# Tuning a nanobody against the OTU domain of human OTULIN

Target, the OTU domain of the ubiquitin thioesterase OTULIN: TSIRRVRGDNYCALRATLFQAMSQAVGLPPWLQDPELMLLPEKLISKYNWIKQWKLGLKFDGKNEDLVDKIKESLTLLRKKWAGLAEMRTAEARQIACDELFTNEAEEYSLYEAVKFLMLNRAIELYNDKEKGKEVPFFSVLLFARDTSNDPGQLLRNHLNQVGHTGGLEQVEMFLLAYAVRHTIQVYRLSKYNTEEFITVYPTDPPKDWPVVTLIAEDDRHYNIPVRV

Starting nanobody: QVQLVETGGGLVQPGGSLRLSCTASGFSFSFRIMHWVRQAPGKGLEWLSGIMGNSGSKFYADSVKGRFTISRDNAKNTLYLQMNSLQPDDTAVYFCAKSNFDMAFGGFDYWGQGTQVTVSS

Modelled complex:
Amino acid sequence: TSIRRVRGDNYCALRATLFQAMSQAVGLPPWLQDPELMLLPEKLISKYNWIKQWKLGLKFDGKNEDLVDKIKESLTLLRKKWAGLAEMRTAEARQIACDELFTNEAEEYSLYEAVKFLMLNRAIELYNDKEKGKEVPFFSVLLFARDTSNDPGQLLRNHLNQVGHTGGLEQVEMFLLAYAVRHTIQVYRLSKYNTEEFITVYPTDPPKDWPVVTLIAEDDRHYNIPVRV
Amino acid sequence: QVQLVETGGGLVQPGGSLRLSCTASGFSFSFRIMHWVRQAPGKGLEWLSGIMGNSGSKFYADSVKGRFTISRDNAKNTLYLQMNSLQPDDTAVYFCAKSNFDMAFGGFDYWGQGTQVTVSS
Repeated sequence: TSIRRVRGDNYCALRATLFQAMSQAVGLPPWLQDPELMLLPEKLISKYNWIKQWKLGLKFDGKNEDLVDKIKESLTLLRKKWAGLAEMRTAEARQIACDELFTNEAEEYSLYEAVKFLMLNRAIELYNDKEKGKEVPFFSVLLFARDTSNDPGQLLRNHLNQVGHTGGLEQVEMFLLAYAVRHTIQVYRLSKYNTEEFITVYPTDPPKDWPVVTLIAEDDRHYNIPVRV
Repeated sequence: QVQLVETGGGLVQPGGSLRLSCTASGFSFSFRIMHWVRQAPGKGLEWLSGIMGNSGSKFYADSVKGRFTISRDNAKNTLYLQMNSLQPDDTAVYFCAKSNFDMAFGGFDYWGQGTQVTVSS
């Protein structure tokens, strides 16, 4: 198995995960087909005004009234591109299309904003569930046990807004990513060969119906894609 | 194989301070999330704090936030917990714990033998 190198920017975890999820012939995820998805940006931003502190990772026009529309456009693009890939008959065709997509900066950065929004929505849901006394995954307890992310607003300001700019995803955000896109993320850590840490899975006990994507890590912060032959 | 040895417990008056240490061996300490948990008499295990190896990010339960500080020295394979403003309900056996890097549900795969902390006037 060969390795497809992903650009070593602060988006590499998002890029590698989306590339793998979209290049597989799994079909369009039910959560992405949900008509309510396109209503979510307006609902969340009207309920949680602090979401307007969102920093768009691609070029931005600086207008707050555009945020709802920009996120809706990103979600629409994600649905459109995923659906188009799911209709392709061969894995080779899907990989070629993904290569083109993830070298088109305008489109790929828009997809990352969509995924970051899904991550924020999932984080809000987990936070509210815990506040209501519901059982939540342990990673979500850790996610909100940091001094820099005691609540979803801090998570946005101090962590999600930095993705692609000054930082990437920490391990707790890798779990959040997996939950946001409902895919199991399996990482082979090459520097950990012959150890219990050679394979890391997010989440560890995944729902059986979540598709699996495989990433390769040469260190703790850089994620690459295995080449299927 | 994996060994975790806690030290530093003892008797302290309310408002006092203690520093716990945990020496680790048998695994890649610097890459693991390490945790402190405690068990008060007649109660279950309570997670208190965690610290990531690479980024140094620190996690605290609400019950200890602002009073306890977790730290680590990767060169010495040692985990620390600085406990300030101790109260009688902090009385417990304190364990350091190792989890798999995946932060799985269901808890931690290894604990030490623990060190007793008693807060009494």

The site has a hydrophobic helical patch (target Phe138, Leu142, Ala145, Val172, Phe175), covered by binder Trp47, Phe59 and CDR3. Target loops add charged groups, including Lys192, Glu196, Glu197 and Asp220, which meet CDR1 and CDR2. Numbering is sequential along each chain, not an antibody scheme. All structures and binding effects here are computed, not measured.

## Trial 1

Met103Phe replaces a CDR3 methionine lying against target Leu142, Val172 and Phe175. The swap has essentially no predicted effect on binding. The ring settles on target Phe138 while binder Phe105 and Phe108 leave it, suggesting an even trade.

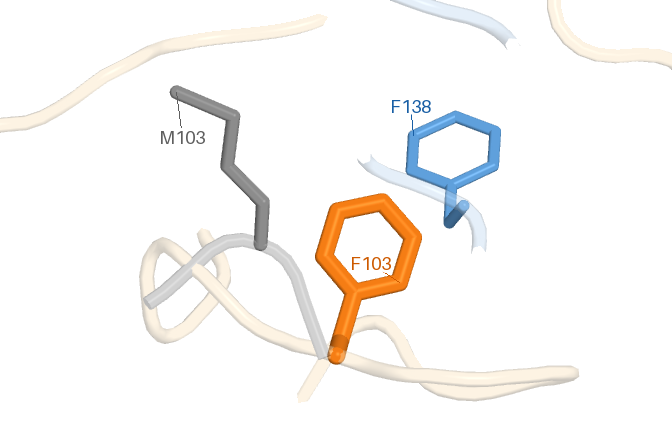
Met103Phe near target Phe138, with the old side chain gray, the new one orange and target residues blue. Only one of the repeated predictions is pictured each time, with dashes for its possible hydrogen bonds; the description keeps to bonds found in a majority of the models.

## Trial 2

Asp102Gly removes a CDR3 side chain resting on target Thr204, which its backbone also hydrogen-bonds. The prediction is a wash. Glycine only grazes target Phe175 and Tyr202, so the aspartate's contacts seem dispensable.

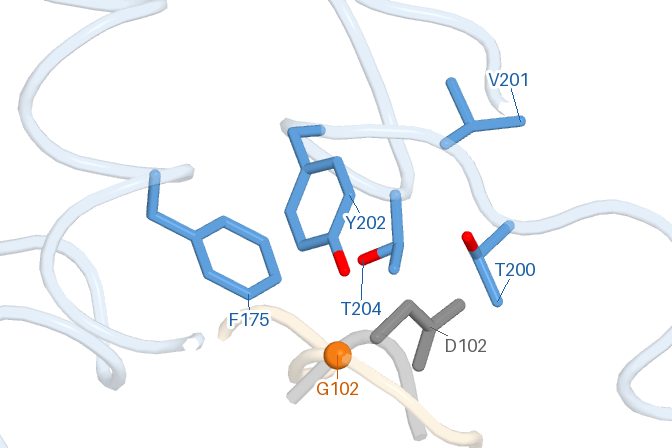
Asp102Gly with target Phe175, Tyr202 and Thr204.

## Trial 3

Phe101Ile changes a CDR3 ring that leans on target Gln171. The modelled complex is about equally stable. Isoleucine meets target Phe175 instead, which may compensate.

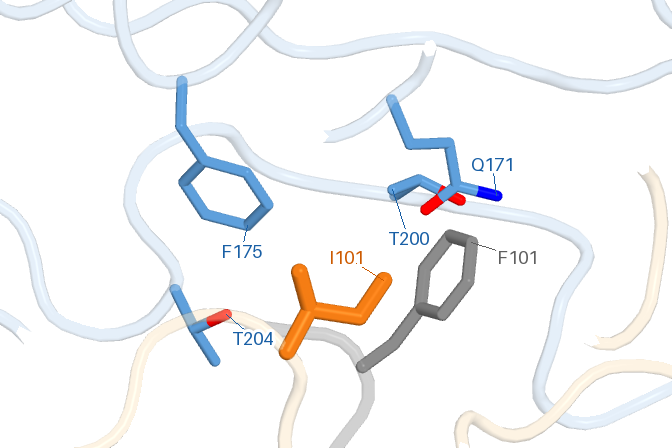
Phe101Ile with target Gln171 and Phe175.

## Trial 4

Phe101Ser trades that same ring on target Gln171 for a small polar group. Predicted binding hardly changes. The pose shifts and serine merely brushes target Thr204, so the ring appears optional in this background.

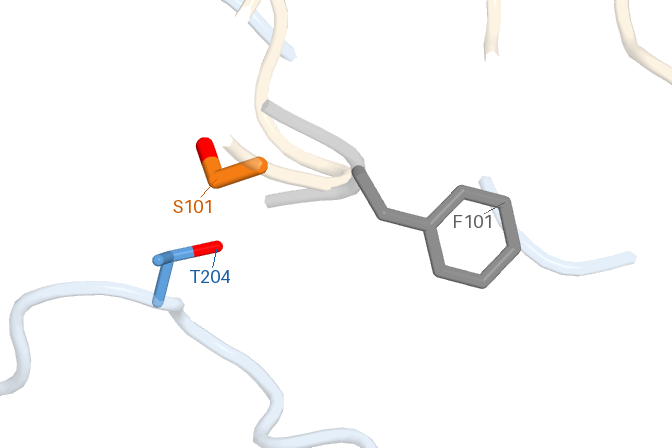
Phe101Ser beside target Thr204.

## Trial 5

Lys58Thr shortens a CDR2 residue at the fringe of target Ala145 and Arg146. The forecast is a slight impairment. Threonine stays peripheral, also skimming target Asp147, and the contacts don't explain the dip. The starting nanobody remains the best design so far.

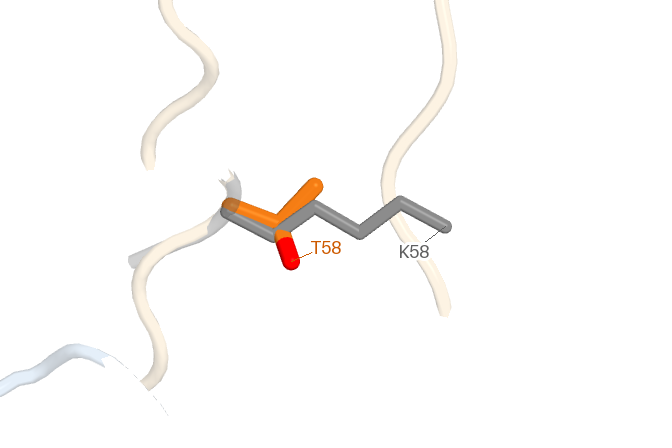
Lys58Thr, with no target residue near enough to draw.

## Trial 6

Phe29Asp, at a CDR1 position with no consistent target contact, comes with Asp102Gly, which removes the side chain on target Thr204. The modelled complex is more stable, and both swaps carry forward.

Asp29 lightly touches target Lys192 and Glu197, Gly102 has no regular partner, and binder Trp47 gains target Val141. Asp102Gly alone is neutral, which points to Phe29Asp or the combination. Placing a carboxylate near the lysine may help.

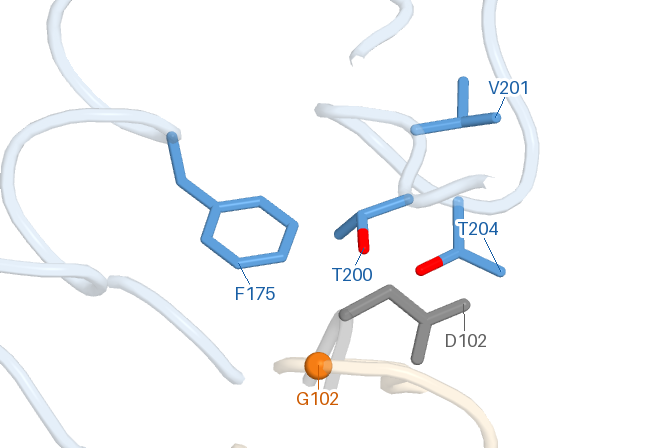
Asp102Gly, one of the paired swaps, with target Phe175 and Thr204.

## Trial 7

Phe59Gln puts an amide where a CDR2 ring sits against target Leu142, Ala145 and Arg146. It severely impairs predicted binding and is dropped. No reliable pose emerges, so there are no new contacts to read. The ring probably anchors the nanobody on the helical patch, covering nonpolar surface that suits glutamine poorly.

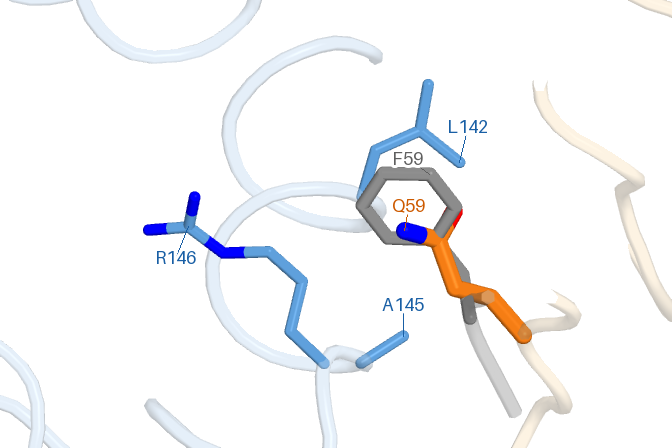
Phe59Gln with target Leu142, Ala145 and Arg146.

## Trial 8

Lys58Tyr and Met103Tyr replace two lightly engaged residues, the lysine near target Ala145 and Arg146, the methionine now near target Thr204. The prediction is an impairment, so neither stays.

Tyr58 remains marginal, while Tyr103 presses against target Phe138, Leu142 and Phe175. The pose shifts, and binder Phe31 loses target Arg189 and Asp220. Extra bulk may pull CDR1 out of position, though neither swap can be singled out.

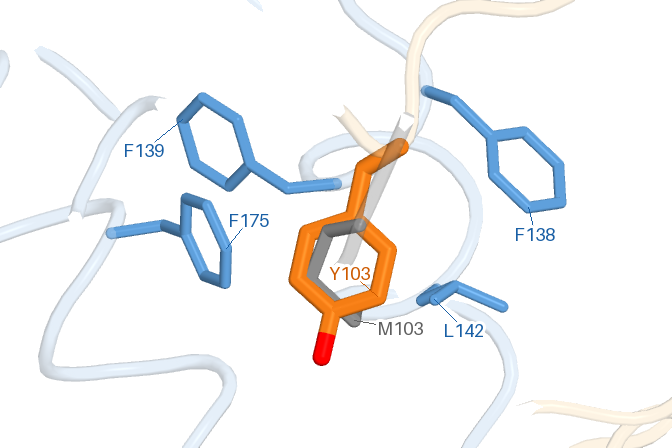
Met103Tyr with target Phe138, Leu142 and Phe175.

## Trial 9

Asp29Phe removes the carboxylate near target Lys192 and Glu197, and Ala104Ile enlarges a CDR3 residue with no regular partner. The modelled complex is far less stable, and the pair is discarded.

Phe29 finds no lasting contact, and Ile104 only skims target Glu135, Val136 and Phe138. Losing Asp29 could matter, consistent with trial 6, but the isoleucine may share the blame.

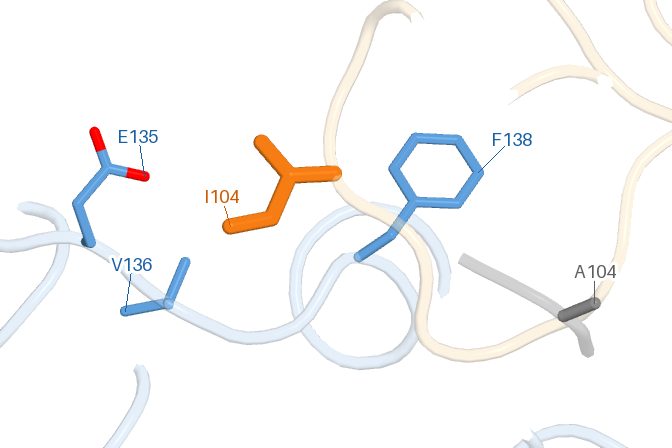
Ala104Ile with target Glu135, Val136 and Phe138.

## Trial 10

Asn54Gly in CDR2 and Phe101Tyr alter residues that currently just brush target Asp220 and Thr204, respectively. The computed result is a wash, and neither is kept.

Gly54 is disengaged, while Tyr101 hydrogen-bonds to target Gln171 and contacts Arg189, Glu197 and Thr200. Binder Phe31 gives up target Arg189 and Asp220, so gains and losses may cancel.

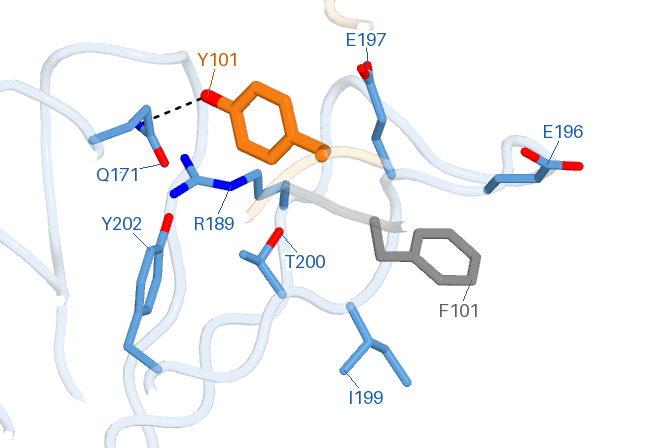
Phe101Tyr with target Gln171, Arg189, Glu197 and Thr200.

## Trial 11

Ser57Gln lengthens a CDR2 residue that now scarcely reaches target Glu170. The swap improves predicted binding and joins the best design so far. Glutamine lies against target Arg146, which binder Phe59 also touches. Its reach probably extends that contact area while staying polar enough for a charged neighbor.

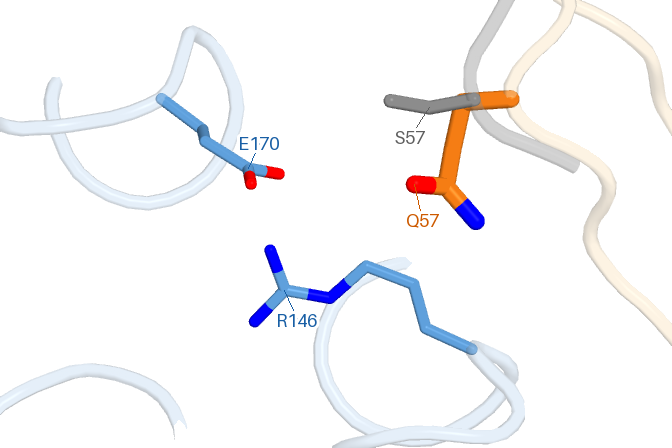
Ser57Gln with target Arg146 and Glu170.

## Trial 12

Phe105Glu replaces a CDR3 ring on target Phe138 with an acid. The forecast is a slight improvement, and the swap carries forward. Glu105 sits near target Asp205, a like-charge pairing that doesn't explain the gain. Binder Phe101 picks up target Tyr202, so the benefit may be indirect.

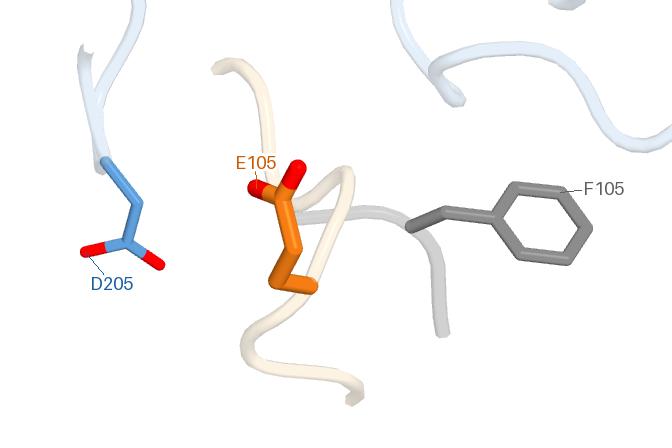
Phe105Glu near target Asp205.

## Trial 13

Phe31Ser removes a CDR1 ring nestled among target Gln171, Arg189, Glu197 and Asp220. The modelled complex is less stable, so Phe31 stays. Serine keeps the backbone hydrogen bond to target Glu197 but none of the packing. Polar side chains have carbon-rich stems, which a broad ring probably covers better.

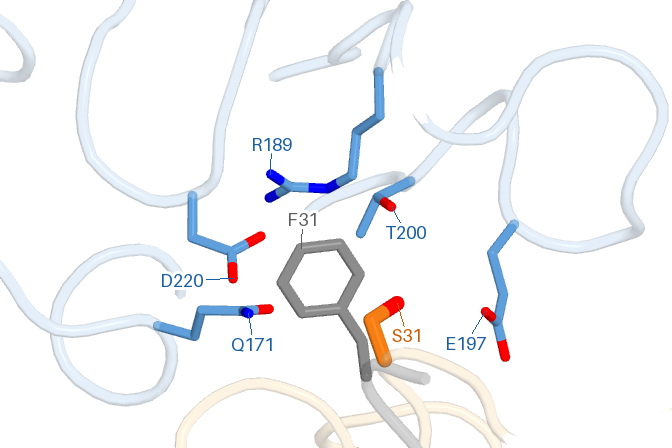
Phe31Ser with target Gln171, Arg189, Glu197 and Asp220.

## Trial 14

Phe101Tyr, now alone, adds a hydroxyl to a ring contacting target Gln171, Val172, Phe175 and Tyr202. It probably impairs predicted binding and is not kept.

Tyrosine moves to target Ile199, Thr200 and Thr204, the pose shifts, and binder Phe31 loses target Gln171 and Arg189. Tyrosine also accompanies lost Phe31 contacts in the neutral trial 10, so its net cost may depend on the surrounding sequence.

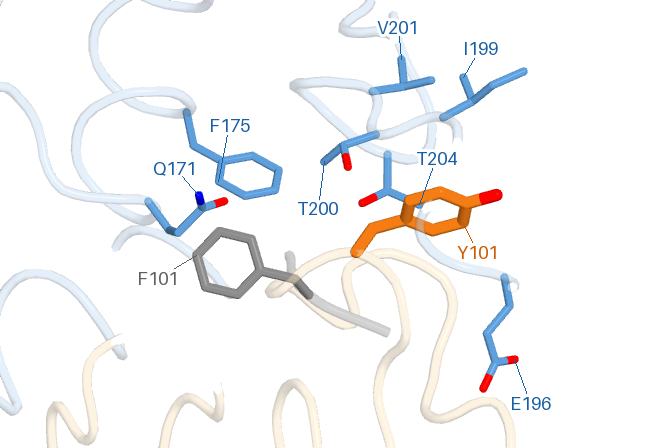
Phe101Tyr with target Gln171, Phe175, Ile199, Thr200 and Thr204.

## Trial 15

Arg32Asn removes a CDR1 salt bridge to target Glu196. The prediction is a wash, leaving arginine in place. Asn32 hydrogen-bonds through its backbone to target Glu197. The salt bridge may be worth little, as often happens when water competes for the charges.

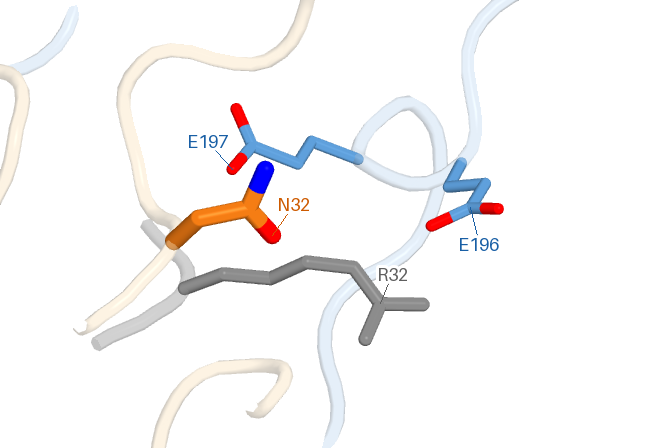
Arg32Asn with target Glu196 and Glu197.

## Trial 16

Ala104Leu enlarges a residue grazing target Pro137 and Phe138, while Glu105Phe removes the acid near target Asp205. The modelled complex is less stable, and both are dropped.

Leu104 engages target Pro137 and Phe138, but Phe105 has no consistent partner. Binder Phe31 and Asn54 lose target Asp220, and binder Phe59 loses target Val172. Together, the swaps may unsettle the other loops.

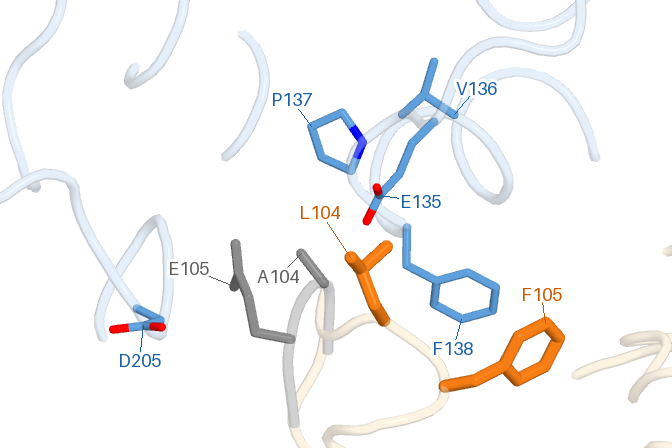
Ala104Leu and Glu105Phe with target Pro137, Phe138 and Asp205.

## Trial 17

Met103Leu changes a residue resting on target Phe138, and Ala104Thr changes one skimming target Pro137 and Phe138. The pair leaves predicted binding about the same and is not adopted. Leucine keeps the methionine's contact and threonine reaches target Thr204, perhaps offsetting binder Phe101's loss of target Tyr202.

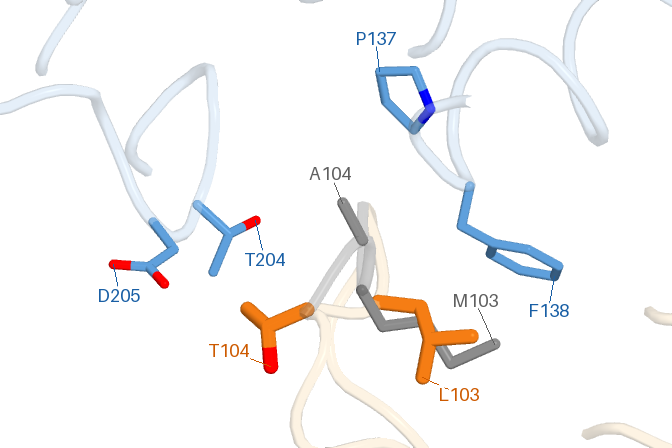
Met103Leu and Ala104Thr with target Pro137, Phe138 and Thr204.

## The best design and what the target wants

The overall best carries Phe29Asp, Ser57Gln, Asp102Gly and Phe105Glu: QVQLVETGGGLVQPGGSLRLSCTASGFSDSFRIMHWVRQAPGKGLEWLSGIMGNSGQKFYADSVKGRFTISRDNAKNTLYLQMNSLQPDDTAVYFCAKSNFGMAEGGFDYWGQGTQVTVSS

In the predictions it ranks far above the start, with moderate confidence in its interface.

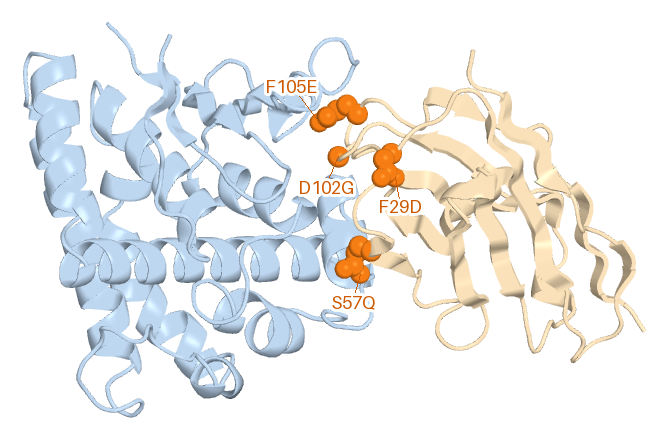
The final complex, target pale blue and binder pale orange, with side chains that differ from the start as orange spheres.

The predictions favor two aromatic anchors on the binder: Phe59 against target Leu142, Ala145 and Arg146, and Phe31 among target Gln171, Arg189, Glu197 and Asp220. Framework Trp47 also covers the helical patch, though it is never varied.

Around these anchors, they favor polar binder residues: Gln57 against target Arg146, Asp29 near target Lys192 (together with Gly102), and, slightly, Glu105. Binder positions 32, 101 and 103 tolerate some substitutions, depending on background.

They argue against polar replacements for either anchor, and for caution with added CDR3 bulk, whose new contacts often come with lost ones at binder Phe31.